# Tuning a minibinder against a DUF600 family protein

The target is a DUF600 family protein from Actinomycetes.

Target sequence: MTTPMPPDEQYRLLGEATKVVLEQAPAGWQRIIMDYLTLGGKVNVGASAMLADGRVVRLSPPRTLAPLFSELRSGMYTQDVGTWYSFRLIVDPPDTFSVKYNYNDLPSFPSAPEREHFQREQERFPRSPENMPDWFQRGLQG

Starting binder sequence: QTYGDAFDFARVFLGKRGLVLDEYEYDEDDDTEEQIEYVAGLSKDKKIAEEFLREAREYFASQ

Predicted structure:
């Protein structure tokens, strides 16, 4: 990948992910939220649907999403600046999606990342020191 | 039916029992046994966890 991923291709990948998630949409769904967190090969993913009456139904994100998100993440990398660590995908009926990326906050992993995850992240997606969050620099030190 | 990893196996295993693998973690460097043990640890039902361990280990050992 010698050129940055254009926004149209980013939307195409998110659209594919949206279609996959919608296959699990329960009748009467009003909003789906999927959170994807990653750091140096550590991954956490979860999704749920909110129904019209406010009930929340848990969804099972299929592993077929993993290569889509890996491609998106690699394609959004900017040399010395980095790439995002997590996103929240919000889907509204019938298939309208929006996304919010997290470039600078420690993702809320249930199990804390280990030093090896920070080292691997910096090897794969290097940031210059001024673009490294404080928590990331601390994670590299152990 | 073939399964690519323990999470694919788990989704089908749990689905047959009316259960959902709704949130999960993994490390890209985890081997199959590590993934199997992780999934088993998610279950609060000890009988289901033991059954999953046996069936998943048996399946992947035959690959």
């Amino acid at each position: 990948m010698t050129t940055p991923m254009p926004p149209d291709e980013q939307y195409r990948l998110l659209g594919e992910a949206t279609k996959v998630v919608l296959e699990q949409a329960p009748a009467g769904w009003q909003r789906i939220i999927m959170d994807y967190l990653t750091l140096g090969g550590k991954v956490n993913v979860g999704a749920s649907a909110m129904l019209a009456d406010g009930r929340v139904v848990r969804l099972s994100p299929p592993r077929t999403l993993a290569p889509l998100f890996s491609e998106l993440r690699s394609g959004m990398y900017t040399q010395d600046v980095g790439t995002w660590y997590s996103f929240r995908l919000i889907v509204d009926p019938p298939d309208t999606f929006s996304v919010k990326y997290n470039y600078n906050d420690l993702p809320s992993f249930p199990s804390a990342p280990e030093r090896e995850h920070f080292q691997r992240e910096q090897e794969r997606f290097p940031r210059s020191p001024e673009n490294m969050p404080d928590w990331f620099q601390r994670g590299l030190q152990g | 039916q073939t399964y690519g990893d323990a999470f694919d196996f788990a989704r089908v295993f749990l689905g047959k029992r009316g259960l959902v693998l709704d949130e999960y973690e993994y490390d890209e460097d985890d081997d199959t046994e590590e993934q199997i043990e992780y999934v088993a640890g998610l279950s609060k039902d000890k009988k289901i966890a033991e059954e999953f361990l046996r069936e998943a280990r048996e399946y992947f050992a035959s690959q």

Every structure here, and every gain, loss or tie, is a computed estimate rather than a measurement.

## 1. D22S

Q: With the starting binder as the reference, what does the loop substitution D22S do?

A: Predicted affinity is about the same. D22 forms a salt bridge with target R58. Serine stays against that arginine and hydrogen bonds to it instead, which may make up for the missing charge. The reference is unchanged.

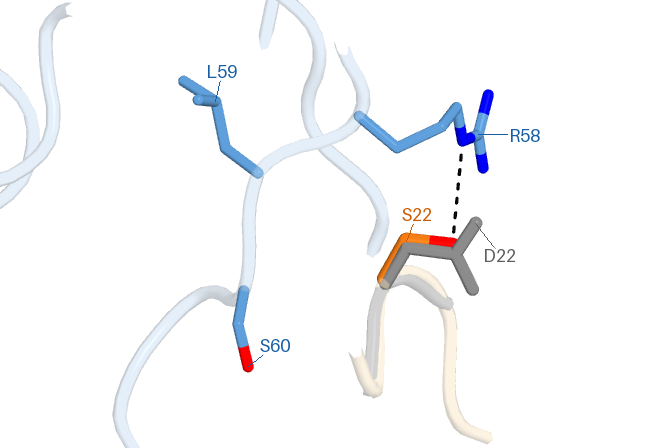
D22S, with the old side chain in gray, the new one in orange, and target R58, L59 and S60 in blue. Here and below, any dashes link polar atoms that lie close in one sampled model; the discussion ignores those that don't recur across predictions.

## 2. E25N

Q: How does E25N, in the binder's strand, fare?

A: It scores below the reference. E25 forms a salt bridge with target K42, hydrogen bonds to target N44 and S111, and rests against target P110. The mutant has no reliable bound structure, but asparagine, shorter and uncharged, probably cannot maintain that network.

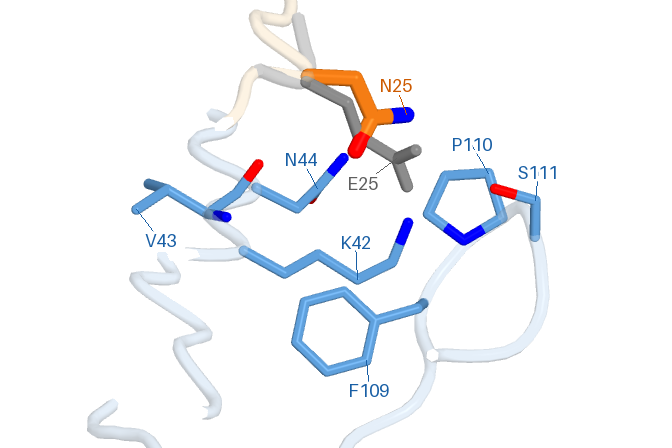
E25N beside target K42, N44, P110 and S111.

## 3. F7Y

Q: What happens with F7Y, in the binder's first helix?

A: Computed binding goes down. F7 lies against target R63, whose flat, charged end suits an aromatic partner. Tyrosine adds only a hydroxyl, yet the binder's placement becomes uncertain, perhaps because the site has little room to spare.

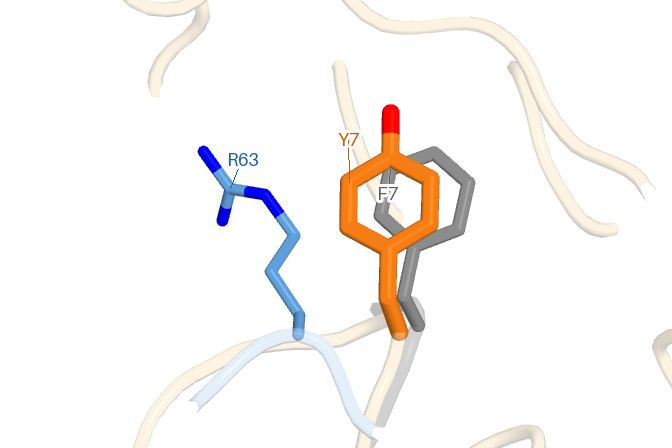
F7Y next to target R63.

## 4. F7W

Q: What about tryptophan at the same position, F7W?

A: This is also a predicted loss. The double ring could in principle cover more of target R63, but no convincing complex emerges. Both replacements are larger than phenylalanine, which suggests a size limit here. F7 stays.

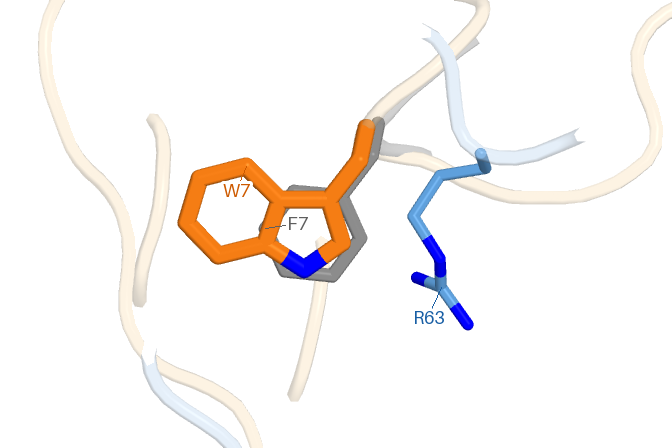
F7W next to target R63.

## 5. G4I

Q: What does G4I do in the loop before that helix?

A: It brings a large predicted gain and becomes the reference. Glycine makes no lasting contact with the target, whereas isoleucine settles against target R63. Elsewhere, binder Y24 gains a hydrogen bond to that arginine, binder V20 meets target R58, and the backbones of binder D22 and target A47 pair up. The added hydrophobic surface plausibly helps enclose the arginine and seat the binder.

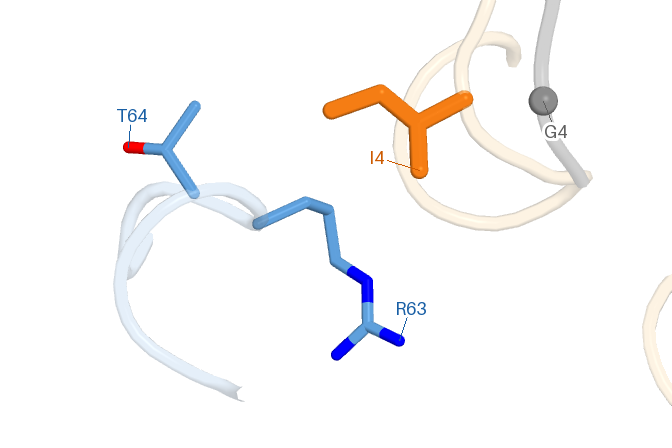
G4I with target R63 and T64.

## 6. D27S and D29H

Q: How does the binder respond to D27S in its strand together with D29H in the following loop?

A: Predicted affinity is much lower. Both aspartates form salt bridges with target R120, and D27 also hydrogen bonds to target H117. The mutant cannot be placed reliably. Although D29 sits near the like charge of target E116, any relief from that repulsion seems outweighed by losing the bridges. Neither substitution can be blamed alone.

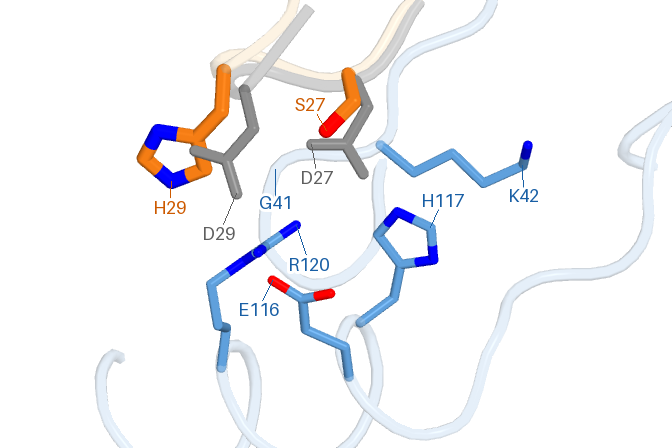
D27S and D29H near target E116, H117 and R120.

## 7. D22S

Q: What does D22S do now that the binder carries I4?

A: It scores above the reference and is carried forward. Serine again trades the salt bridge with target R58 for a hydrogen bond, and it keeps the backbone bond to target A47. The contacts do not show why the same trade helps this time, but the result illustrates how a substitution can depend on the surrounding sequence.

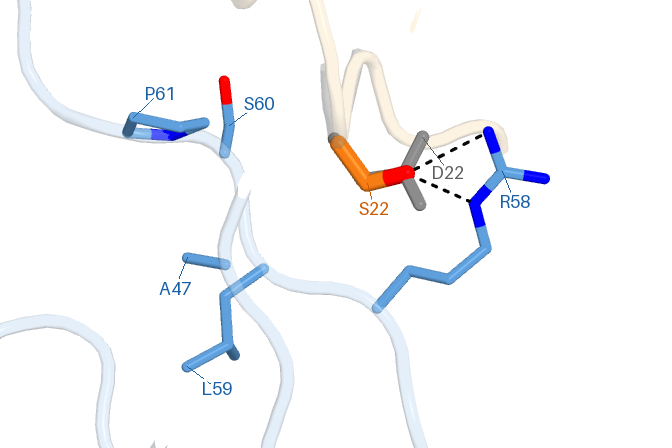
D22S with target A47, R58 and S60.

## 8. R11F and S22G

Q: What comes of combining R11F in the helix with S22G in the loop?

A: Computed binding goes up, and this mutant is the new reference. R11 touches target S60, while phenylalanine reaches target R63 as well and removes a positive charge from its neighborhood. G22 gives up serine's contacts with target A47 and R58 for a backbone hydrogen bond to target S60. The backbone of binder L21 now bonds to target R58, and binder V20 loses its contacts. Better packing, a more flexible loop or both could be responsible.

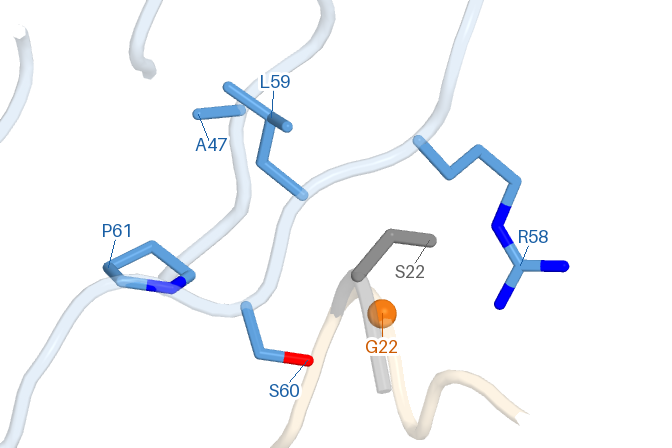
S22G with target A47, R58 and S60.

## 9. E23F

Q: How does E23F, just before the binder's strand, compare?

A: It is a large predicted loss. E23 hydrogen bonds to target N44 and lies close against target G46. With phenylalanine, no dependable binding arrangement appears. The ring cannot make that hydrogen bond and may be too bulky to lie along the target's strand.

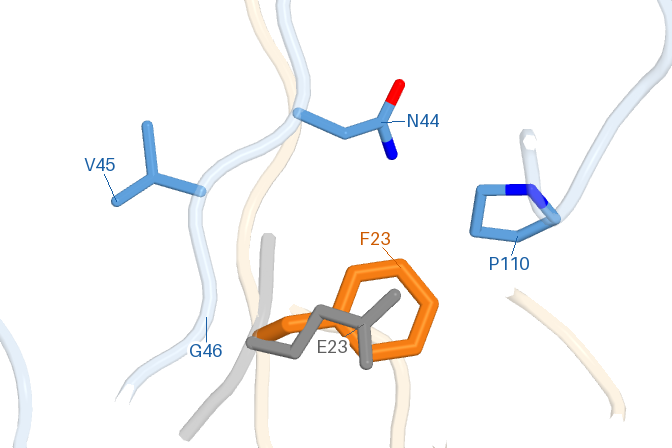
E23F beside target N44, V45, G46 and P110.

## 10. L21R

Q: What is the effect of L21R, in the same loop?

A: The mutant scores far below the reference. L21 bonds to target R58 through its backbone, which arginine could also do, so that contact does not explain why the complex becomes uncertain. Leucine may help shape the loop, or a positive charge may be unwelcome near the target's arginine.

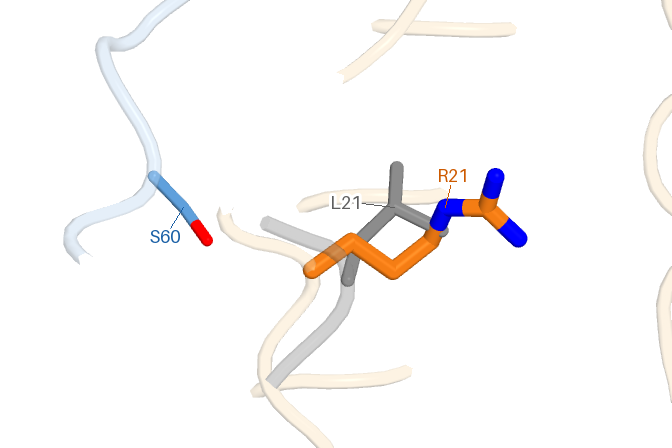
L21R near target S60.

## 11. Y24W and E25V

Q: What happens when the strand takes both Y24W and E25V?

A: Computed binding goes down sharply. Y24 nestles among target V45, P61 and R63, hydrogen bonding to the proline's backbone and to the arginine, while E25 holds its polar network around target K42. The mutant has no trustworthy bound model. Valine cannot supply glutamate's polar bonds and tryptophan may crowd its site, but their shares cannot be separated.

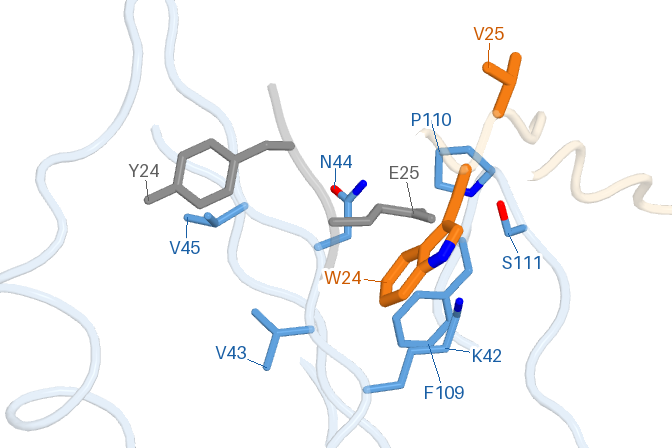
Y24W and E25V, laid onto the earlier design's pose, with target K42, N44, V45 and S111.

## 12. Y24L and Y26W

Q: How do the strand substitutions Y24L and Y26W fare together?

A: Predicted affinity is far lower. Both positions keep their backbone bonds to the target's strand, but leucine loses all of Y24's side-chain contacts. W26 touches target V43 and R63, as Y26 does, and adds target V45. Meanwhile, binder I4, D5 and F11 stop pressing against target R63, suggesting that the pair disturbs the cluster around that arginine.

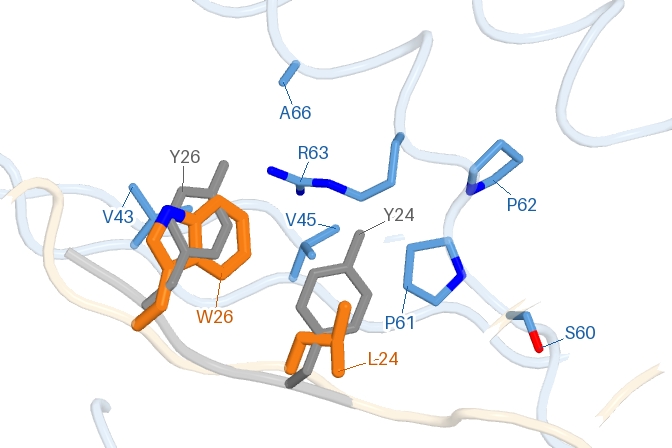
Y24L and Y26W among target V43, V45, P61 and R63.

## 13. Y24I and Y26I

Q: What if both tyrosines become isoleucine, Y24I and Y26I?

A: The result is a large predicted loss. Isoleucine suits strands, and the backbone pairing survives. I24 still touches target V45 and P61 but loses tyrosine's side-chain hydrogen bonds, and I26 no longer leans on target V43. Both positions, along with binder F11, lose contact with target R63. Uncovering that arginine is a likely cost, though this mutant alone cannot say which substitution matters more.

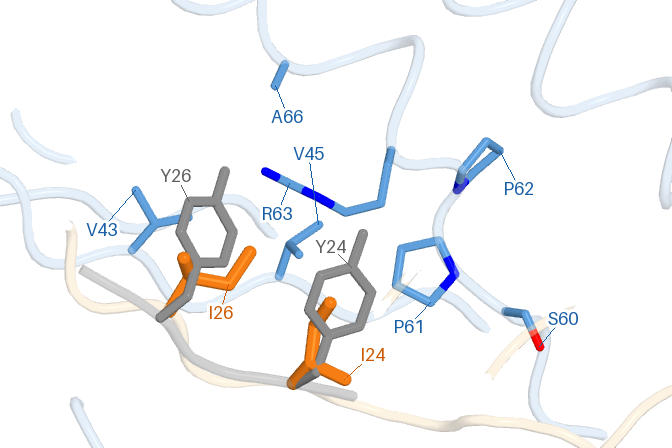
Y24I and Y26I among target V43, V45, P61 and R63.

## 14. D29S

Q: What does D29S do in the loop after the strand?

A: It scores about level with the reference, which keeps D29. The salt bridge to target R120 gives way to a glancing contact, and binder F11 picks up target P62. The bridge appears dispensable, perhaps because binder D27 also pairs with that arginine. The loss in mutant 6 may therefore involve D27S, the histidine, or removing both charges at once.

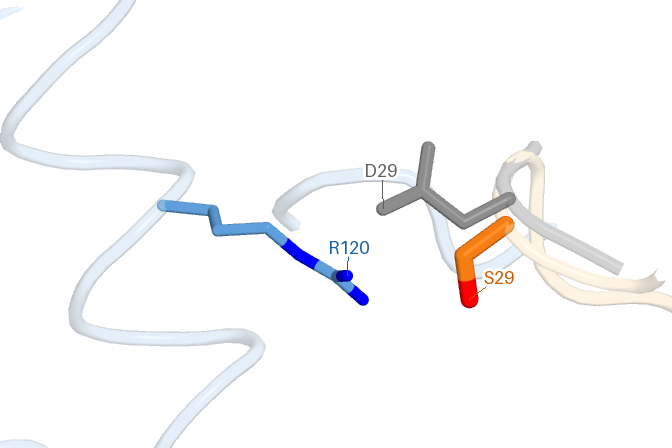
D29S next to target R120.

## 15. G22D

Q: What happens when G22D returns the starting residue to this loop position?

A: Computed binding holds steady, and G22 stays. Aspartate restores the salt bridge with target R58 and the backbone bond to target A47. In exchange, the backbone bonds from binder G22 to target S60 and from binder L21 to target R58 disappear. The loop seems to have comparable ways of binding, which hints that R11F contributes to the gain in mutant 8, although it is never tested alone.

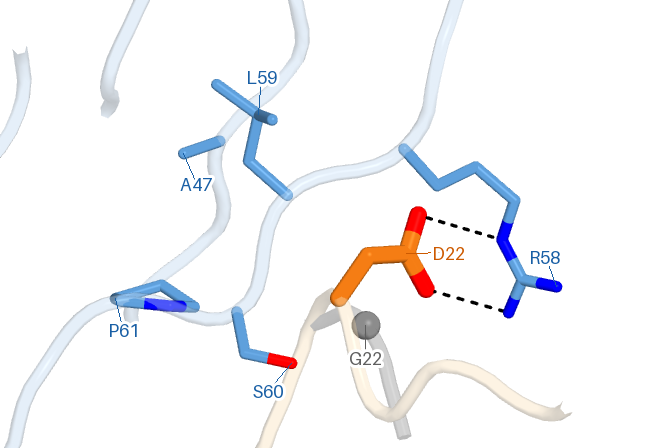
G22D with target A47, R58 and S60.

## 16. L21I and Y24F

Q: How does L21I in the loop combine with Y24F in the strand?

A: Predicted affinity is lower. Phenylalanine keeps the ring contacts with target V45, P61 and R63 but lacks the hydroxyl for tyrosine's hydrogen bonds. The loop's backbone also changes partners: binder residue 21 switches from target R58 to S60, and binder G22 from target S60 to A47. Either substitution, or their combination, could account for the loss.

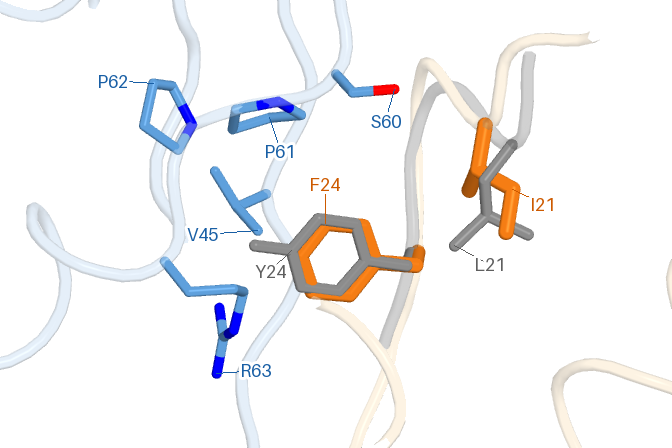
L21I and Y24F near target V45, S60, P61 and R63.

## 17. Y24I

Q: What does Y24I do by itself?

A: It is a predicted tie, so the reference keeps Y24. Isoleucine retains the backbone bond to target V45 and lies against target V45 and R63, without tyrosine's side-chain hydrogen bonds. New contacts may compensate, including binder I4 with target T64 and binder D8 with target R63. Position 24 thus appears able to do without a ring or hydroxyl, and the loss in mutant 13 points to Y26I, alone or in combination with Y24I.

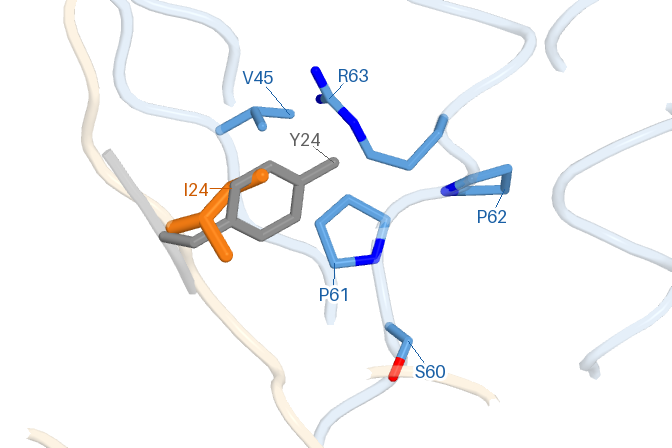
Y24I with target V45, P61 and R63.

## What this target wants from a binder

The best design is mutant 8, which scores far above the start and differs from it by G4I, R11F and D22G.

Final binder sequence: QTYIDAFDFAFVFLGKRGLVLGEYEYDEDDDTEEQIEYVAGLSKDKKIAEEFLREAREYFASQ

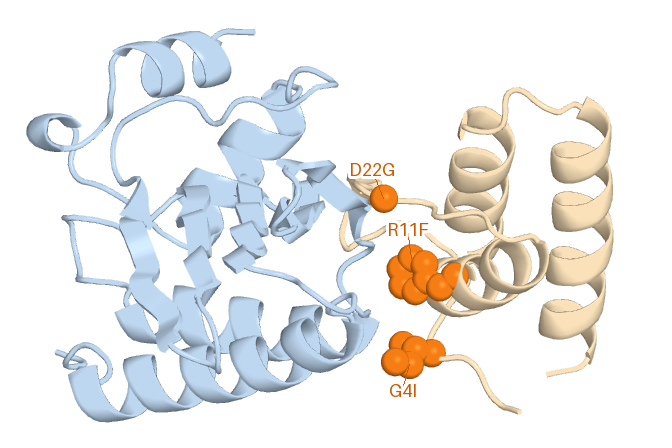
The final complex, with the target in pale blue, the binder in pale orange, and side chains that differ from the start as orange spheres.

The predictions favor a binder that pairs with the target's strand, using the backbones of binder Y24, Y26 and E28 to bond to target V45, V43 and G41. They also favor surrounding target R63 with binder I4, F7, F11, Y24 and Y26, while binder D5 supplies an opposite charge. A hydrophobic side chain at position 4, here isoleucine, gives the clearest predicted gain. Position 7 prefers phenylalanine to larger rings, and position 26 is best left as tyrosine, though it is only changed alongside position 24, which itself accepts isoleucine.

The binder's polar contacts favor acidic side chains: E23 facing target N44, E25 facing target K42, and D27 facing target H117 and R120. Binder E28 bridges to target R124 but is never varied. There is more freedom at binder position 22, which accommodates glycine, serine or aspartate, and at 29, which tolerates serine.

The predictions argue against a bulky ring at binder position 23, arginine at 21, a short neutral side chain at 25, removing the charges at 27 and 29 together, and combinations that strip packing from target R63.